Side-chain recognition between a minibinder and a hemerythrin-like protein

The target is a hemerythrin-like metal-binding protein from Pseudomonadota, and the binder is a 63-residue minibinder. Every structure and outcome here is a computed prediction, not a laboratory measurement.

Target sequence: MSYLSWSSDLDTGIDAIDKQHRRIVEYINQLEDARSQGDRALIGEVLEGLVDYTQSHFAFEEQMMEDAGYPLLRGHRRVHQLFIKQVGEYCRRFDAGEDVAEELLNLLQRWLFNHIRHDDAAYVDDVKANMQALERDEAGDGAKKEGWLARNLRRFFGRGH

Starting design: MSEWQQHARNSRDFLDFYGLLMEDLENSPGATDQAFLDLLAFVKHRVDQMYDEAEQILREENQ

Modelled complex:
Amino acid sequence: MSYLSWSSDLDTGIDAIDKQHRRIVEYINQLEDARSQGDRALIGEVLEGLVDYTQSHFAFEEQMMEDAGYPLLRGHRRVHQLFIKQVGEYCRRFDAGEDVAEELLNLLQRWLFNHIRHDDAAYVDDVKANMQALERDEAGDGAKKEGWLARNLRRFFGRGH
Amino acid sequence: MSEWQQHARNSRDFLDFYGLLMEDLENSPGATDQAFLDLLAFVKHRVDQMYDEAEQILREENQ
């Protein structure tokens, strides 16, 4: 039984973003599993993966917003920057030997779902409209070129996503 | 927890986080009045969303 369950009100309807959000939820569940076992080495491994993935996700998301001309991008980016700063403080405390997993899980549970459900939902119409326009242009060129979405997934996540 | 209570909790969590965003901006050495305005625009939009959702919950309760 997972610590967090996916709710359909978290779906943006942008498949790449929804898959990335689900992956972050998987990291959070892995972190709770490691915490409940008292496995400090596993906590460190999961935390490293969670931080790396979340930074790539935020960068991808911000590029989607920028390319769509989303007017609130700069405010949204600042929200991401503060969250990363807060998580970075937990990572520093963890590296110093502190037991931080429970506090961090509380932050992740409360903040991240609120952020996904509301802040991320706000860009959806702009990003979807831009994706649809790009799809029409790409279809006009035939199937010869890599799509804008695939290029950006490779840019921020490399080959493995 | 009822729908309005969950919405109120989510709204409170955002407002708490916004306080941290403002404090971070105040202490940022390169921050500008445009950065402050950008953050206010973000918050204004989010508050509008919170209001609209609360209004919808009220309409559903009155049906």
């Amino acid at each position: 039984m997972s610590y967090l369950s996916w709710s359909s009100d978290l779906d943006t309807g942008i498949d790449a973003i929804d898959k990335q959000h689900r992956r972050i939820v998987e990291y959070i569940n892995q972190l709770e599993d490691a915490r409940s076992q008292g496995d400090r080495a596993l906590i460190g491994e999961v935390l490293e993966g969670l931080v790396d993935y979340t930074q790539s996700h935020f960068a991808f998301e911000e590029q989607m917003m920028e390319d769509a001309g989303y007017p609130l991008l700069r405010g949204h980016r600042r929200v991401h920057q503060l969250f990363i700063k807060q998580v970075g403080e937990y990572c520093r405390r963890f590296d110093a030997g502190e037991d931080v997993a429970e506090e961090l899980l509380n932050l992740l549970q409360r903040w991240l779902f609120n952020h996904i459900r509301h802040d991320d939902a706000a860009y959806v119409d702009d990003v979807k409209a831009n994706m649809q326009a790009l799809e029409r242009d790409e279809a006009g060129d035939g199937a010869k070129k890599e799509g804008w979405l695939a290029r950006n997934l490779r840019r921020f996540f490399g080959r493995g996503h | 927890m009822s729908e309005w209570q969950q919405h109120a909790r989510n709204s409170r969590d955002f407002l708490d986080f916004y306080g941290l965003l403002m404090e971070d901006l105040e202490n940022s050495p390169g921050a500008t009045d445009q950065a402050f305005l950008d953050l206010l625009a973000f918050v204004k939009h989010r508050v509008d969303q919170m209001y609209d959702e609360a209004e919808q919950i009220l309409r559903e309760e009155n049906q």

The starting design lays two helices against a mostly helical site. From the first, binder F17 and L21 cover target V79 and L82, with F17 also reaching W111, while binder D24 forms a salt bridge with target K85. From the second, binder F42 rests against target G75, H76, V79 and D119, and binder D38 and R46 pair with target R74 and D119, respectively. All mutations are in the binder, and each mutant is compared with its parent, the best design so far.

Mutant 1. Once S to A at position 28 and D to R at position 38 are introduced, predicted binding becomes far weaker. Loop residue S28 has no stable target contact, whereas D38 pairs with target R74. Arginine there plausibly turns attraction into repulsion, but the mutant cannot be placed reliably and neither mutation is tested alone.

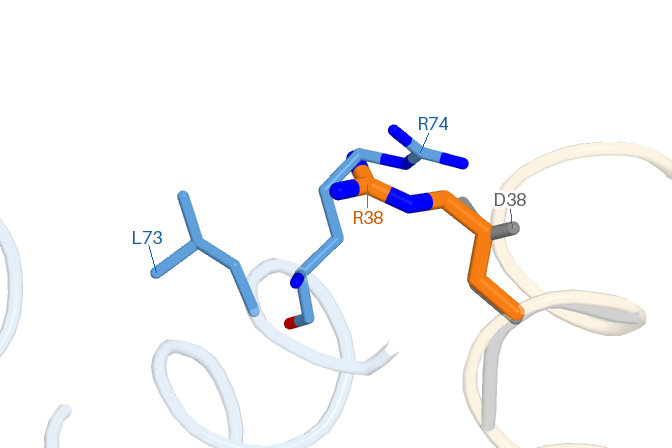
D to R at position 38, overlaid on the parent's pose near target L73 and R74, with the old side chain gray, the new one orange and target residues blue. Dashes in these pictures mark polar contacts in a single prediction; the discussion ignores those that don't recur across predictions.

Mutant 2. For N to Y at position 10 with L to F at position 21, the prediction is a neutral change. Y10 keeps the backbone hydrogen bond to target N114 and adds a hydrogen bond to R117. F21 extends beyond target V79 and L82 to F83 and W111. The added contacts bring no net benefit, and the parent stays.

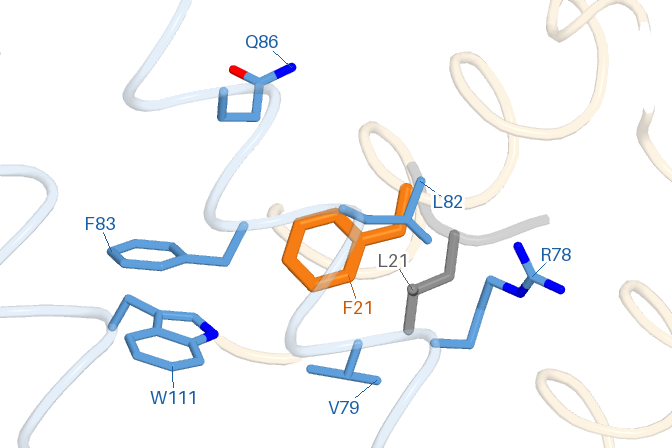
L to F at position 21, with target V79, L82, F83 and W111.

Mutant 3. D to S at position 24 with L to Y at position 39 is expected to lower affinity. Serine lacks the charge that pairs D24 with target K85, while L39 has no persistent contact to lose. The missing salt bridge is a possible cause, though the mutant's placement is uncertain and tyrosine's bulk may also matter.

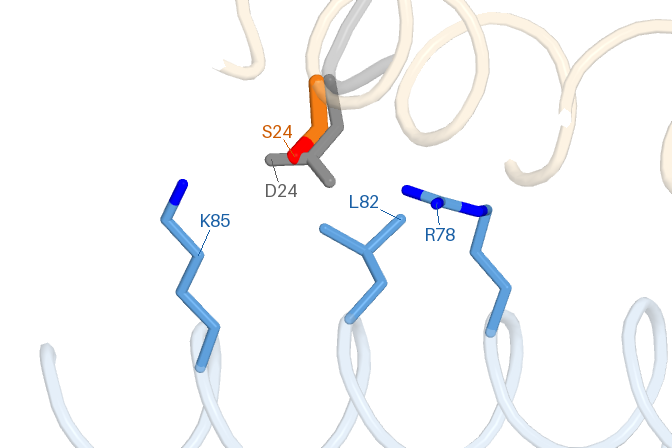
D to S at position 24, overlaid on the parent's pose near target R78, L82 and K85.

Mutant 4. Following F to M at position 14 and L to E at position 58, the target is predicted to be bound better than by the parent. F14 only grazes target N114 and D119, whereas flexible methionine settles against N114. Binder R46 also gains packing with target D119. Position 58 makes no lasting contact in either form, but its contribution cannot be separated. Both mutations are carried forward.

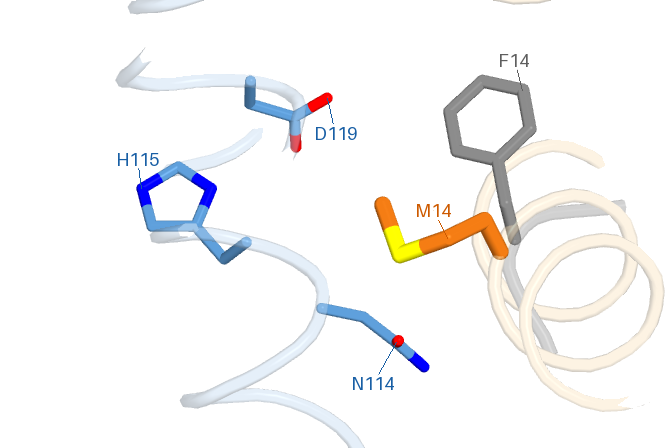
F to M at position 14, with target N114, H115 and D119.

Mutant 5. When L to M at position 20 and E to H at position 53 are modeled, the complex is destabilized. M20 lies against target Q86, which leucine only brushes, while H53 loses glutamate's light contact with target H118. These small differences do not clearly explain the loss.

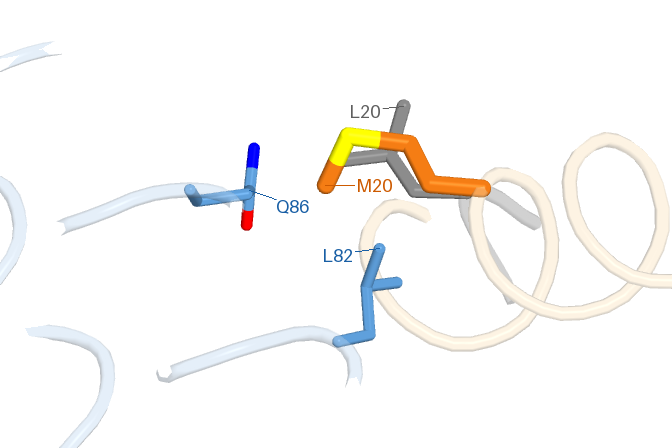
L to M at position 20, with target L82 and Q86.

Mutant 6. Introduced into the parent, L to A at position 21 produces a predicted gain in binding. Leucine touches target R78, V79 and L82, and alanine retains only L82. However, binder Y18, D24 and L39 gain packing against target V79, K85 and R78, respectively, suggesting that a smaller residue lets its neighbors settle. A21 is carried forward.

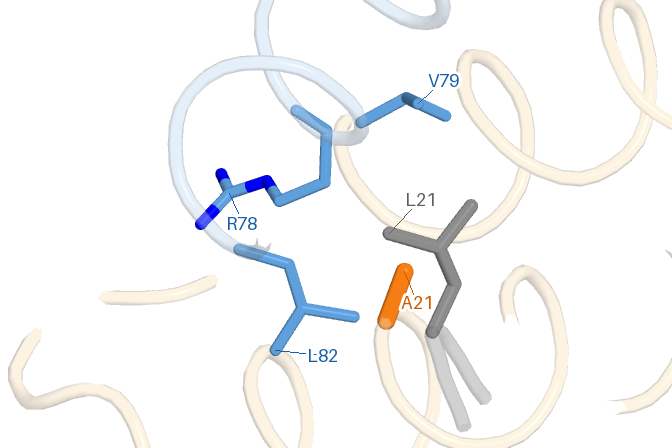
L to A at position 21, with target R78, V79 and L82.

Mutant 7. Once D to W at position 24 is introduced, the binder is predicted to become far weaker. Tryptophan still touches target L82 and K85 but cannot form the salt bridge, and binder L39 loses target R78. Bulk appears to be a poor substitute for a carboxylate beside this lysine.

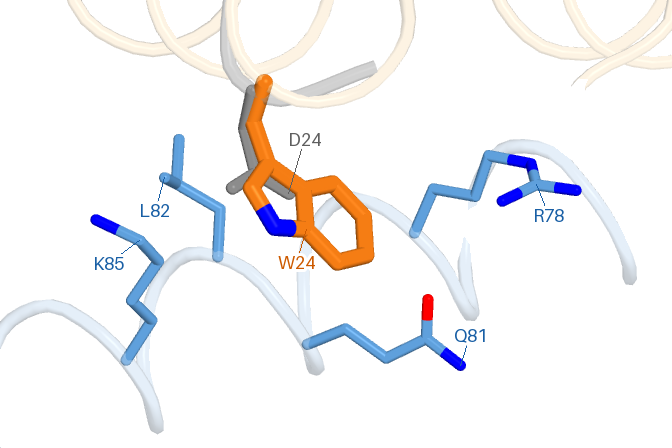
D to W at position 24, with target R78, Q81, L82 and K85.

Mutant 8. For L to A at position 25, the computed result is a setback. Alanine rests against target R78, which leucine only skims, and binder L39 gains contact with target G75. The contacts do not account for the decline.

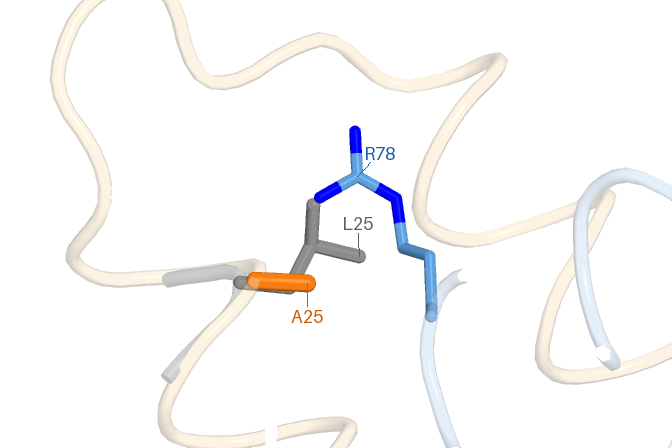
L to A at position 25, beside target R78.

Mutant 9. A to V at position 21 is expected to raise affinity. Valine keeps target L82 and recovers R78 and V79, although binder D24 and L39 give up their packing against target K85 and R78. It may offer leucine's hydrophobic coverage in a volume that fits more easily. V21 is carried forward.

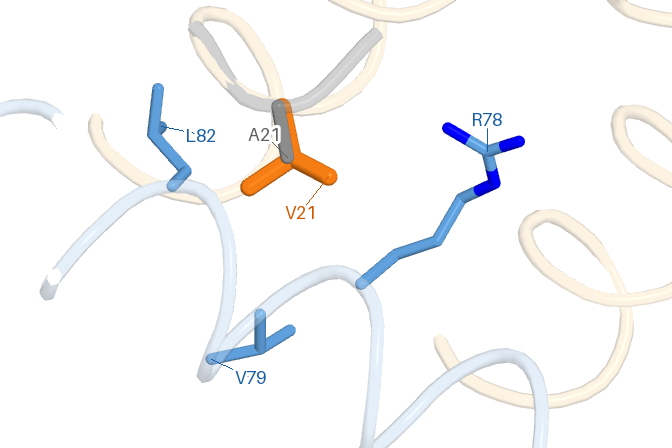
A to V at position 21, with target R78, V79 and L82.

Mutant 10. Following M to Y at position 14 and D to E at position 24, predicted binding is far worse than the parent's. Position 14 leaves target W111 and N114 for H118 and a hydrogen bond to D119. E24 keeps the negative charge but loses the bridge to target K85. The binder shifts, and its F17 parts from target V79 and L82. Either larger side chain could be responsible.

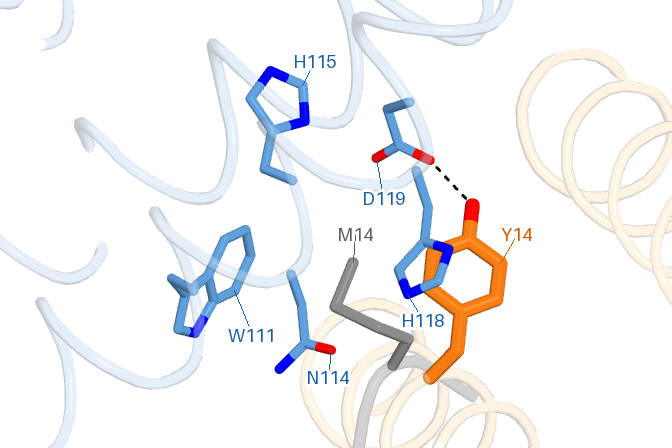
M to Y at position 14, with target W111, N114, H118 and D119.

Mutant 11. When H to A at position 45 is modeled, the complex is stabilized. Histidine's contact with target L72 largely disappears, and binder R46 loses its salt bridge to target D119. In exchange, binder M14 and Q49 reach target H118, and binder Y18 reaches target D119. Removing the ring may let both helices seat better. A45 is carried forward.

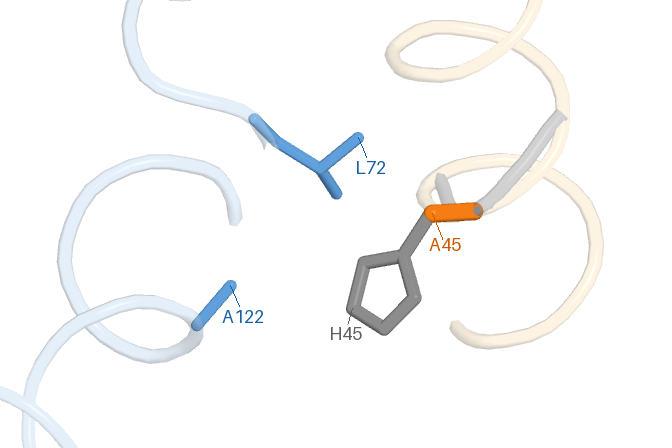
H to A at position 45, with target L72 and A122.

Mutant 12. Introduced into the parent, F to Y at position 17 produces no net change in predicted binding. Both rings contact target V79, L82, F83 and W111, and tyrosine adds hydrogen bonds to the backbone of V79 and F83. These may merely repay the cost of stripping water from its hydroxyl. F17 stays.

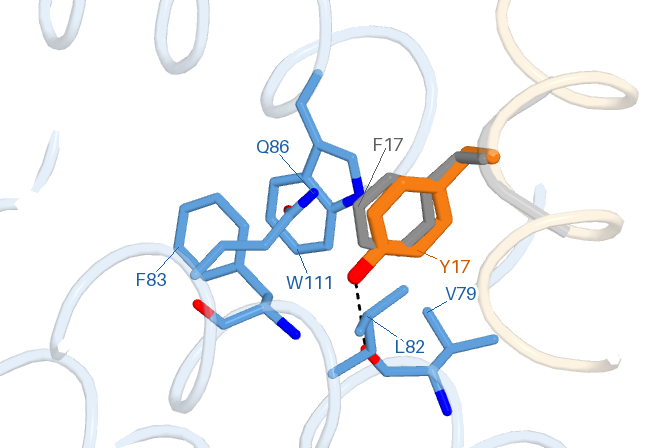
F to Y at position 17, with target V79, L82, F83 and W111.

Mutant 13. Once L to Q at position 39 is introduced, modeled binding becomes weaker. Leucine hardly meets target G75, whereas glutamine hydrogen-bonds to its backbone and touches R78. Binder D38, however, loses its packing against target R74, which may outweigh those gains.

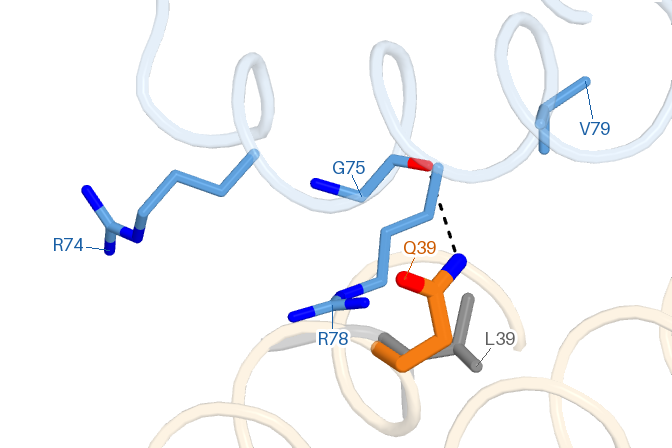
L to Q at position 39, with target R74, G75 and R78.

Mutant 14. For D to L at position 13, the prediction is a setback. A salt bridge with target R110 gives way to simple packing, suggesting that this arginine is better served by an opposite charge than by a hydrocarbon.

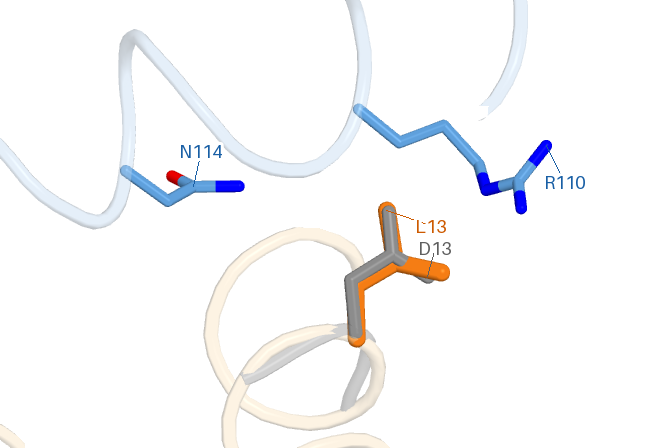
D to L at position 13, with target R110 and N114.

Mutant 15. N to D at position 10 is expected to leave affinity intact. The two side chains are similar in shape and both lie against target N114, so the added charge seems to matter little. N10 stays.

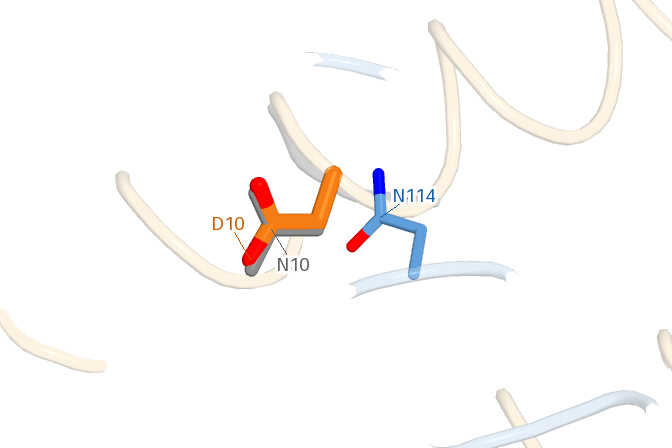
N to D at position 10, beside target N114.

Mutant 16. Following F to L at position 42, the target is predicted to be bound less well than by the parent. Phenylalanine spans target G75, H76, V79 and D119, while leucine reaches only L72 and G75. Binder Y18 also loses target D119. A broad, flat ring probably suits the space above the glycine, which has no side chain to fill it.

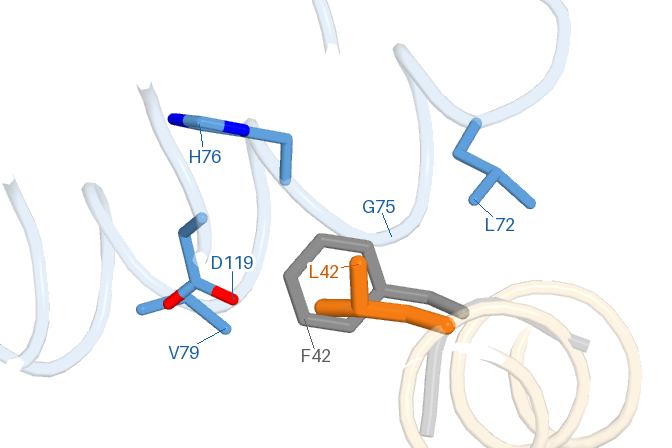
F to L at position 42, with target L72, G75, H76, V79 and D119.

The best design overall is mutant 11, which differs from the start by M14, V21, A45 and E58. It is predicted to bind far better than the starting design, with a confidently modeled interface.

Final design: MSEWQQHARNSRDMLDFYGLVMEDLENSPGATDQAFLDLLAFVKARVDQMYDEAEQIEREENQ

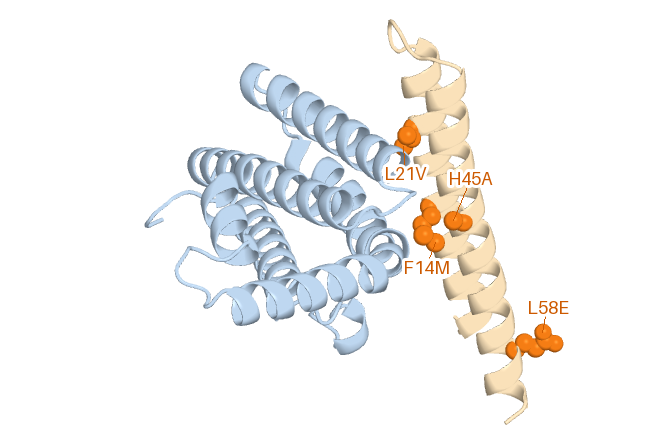
The final complex, with the target pale blue, the binder pale orange and side chains that differ from the start as orange spheres.

The predictions favor a hydrophobic center around target V79, L82, F83 and W111. The binder serves it with an aromatic ring at position 17, compact valine at 21 and phenylalanine at 42, which also covers target G75 and H76. Small alanine is preferred to histidine at 45. Methionine at 14, favored together with E58, meets target N114 and H118, while binder Y18, R46, Q49 and E53 engage the patch formed by target H118 and D119.

Around this center, the predictions favor aspartates at binder positions 13, 24 and 38, facing target R110, K85 and R74, with the evidence for D38 resting on a double mutant. They disfavor replacing these acids, shrinking F42 or L25, placing glutamine at 39, or enlarging positions 14 and 24 together. Extra contacts and hydrogen bonds do not by themselves improve predicted binding, so each side chain is best judged by how the whole interface settles around it.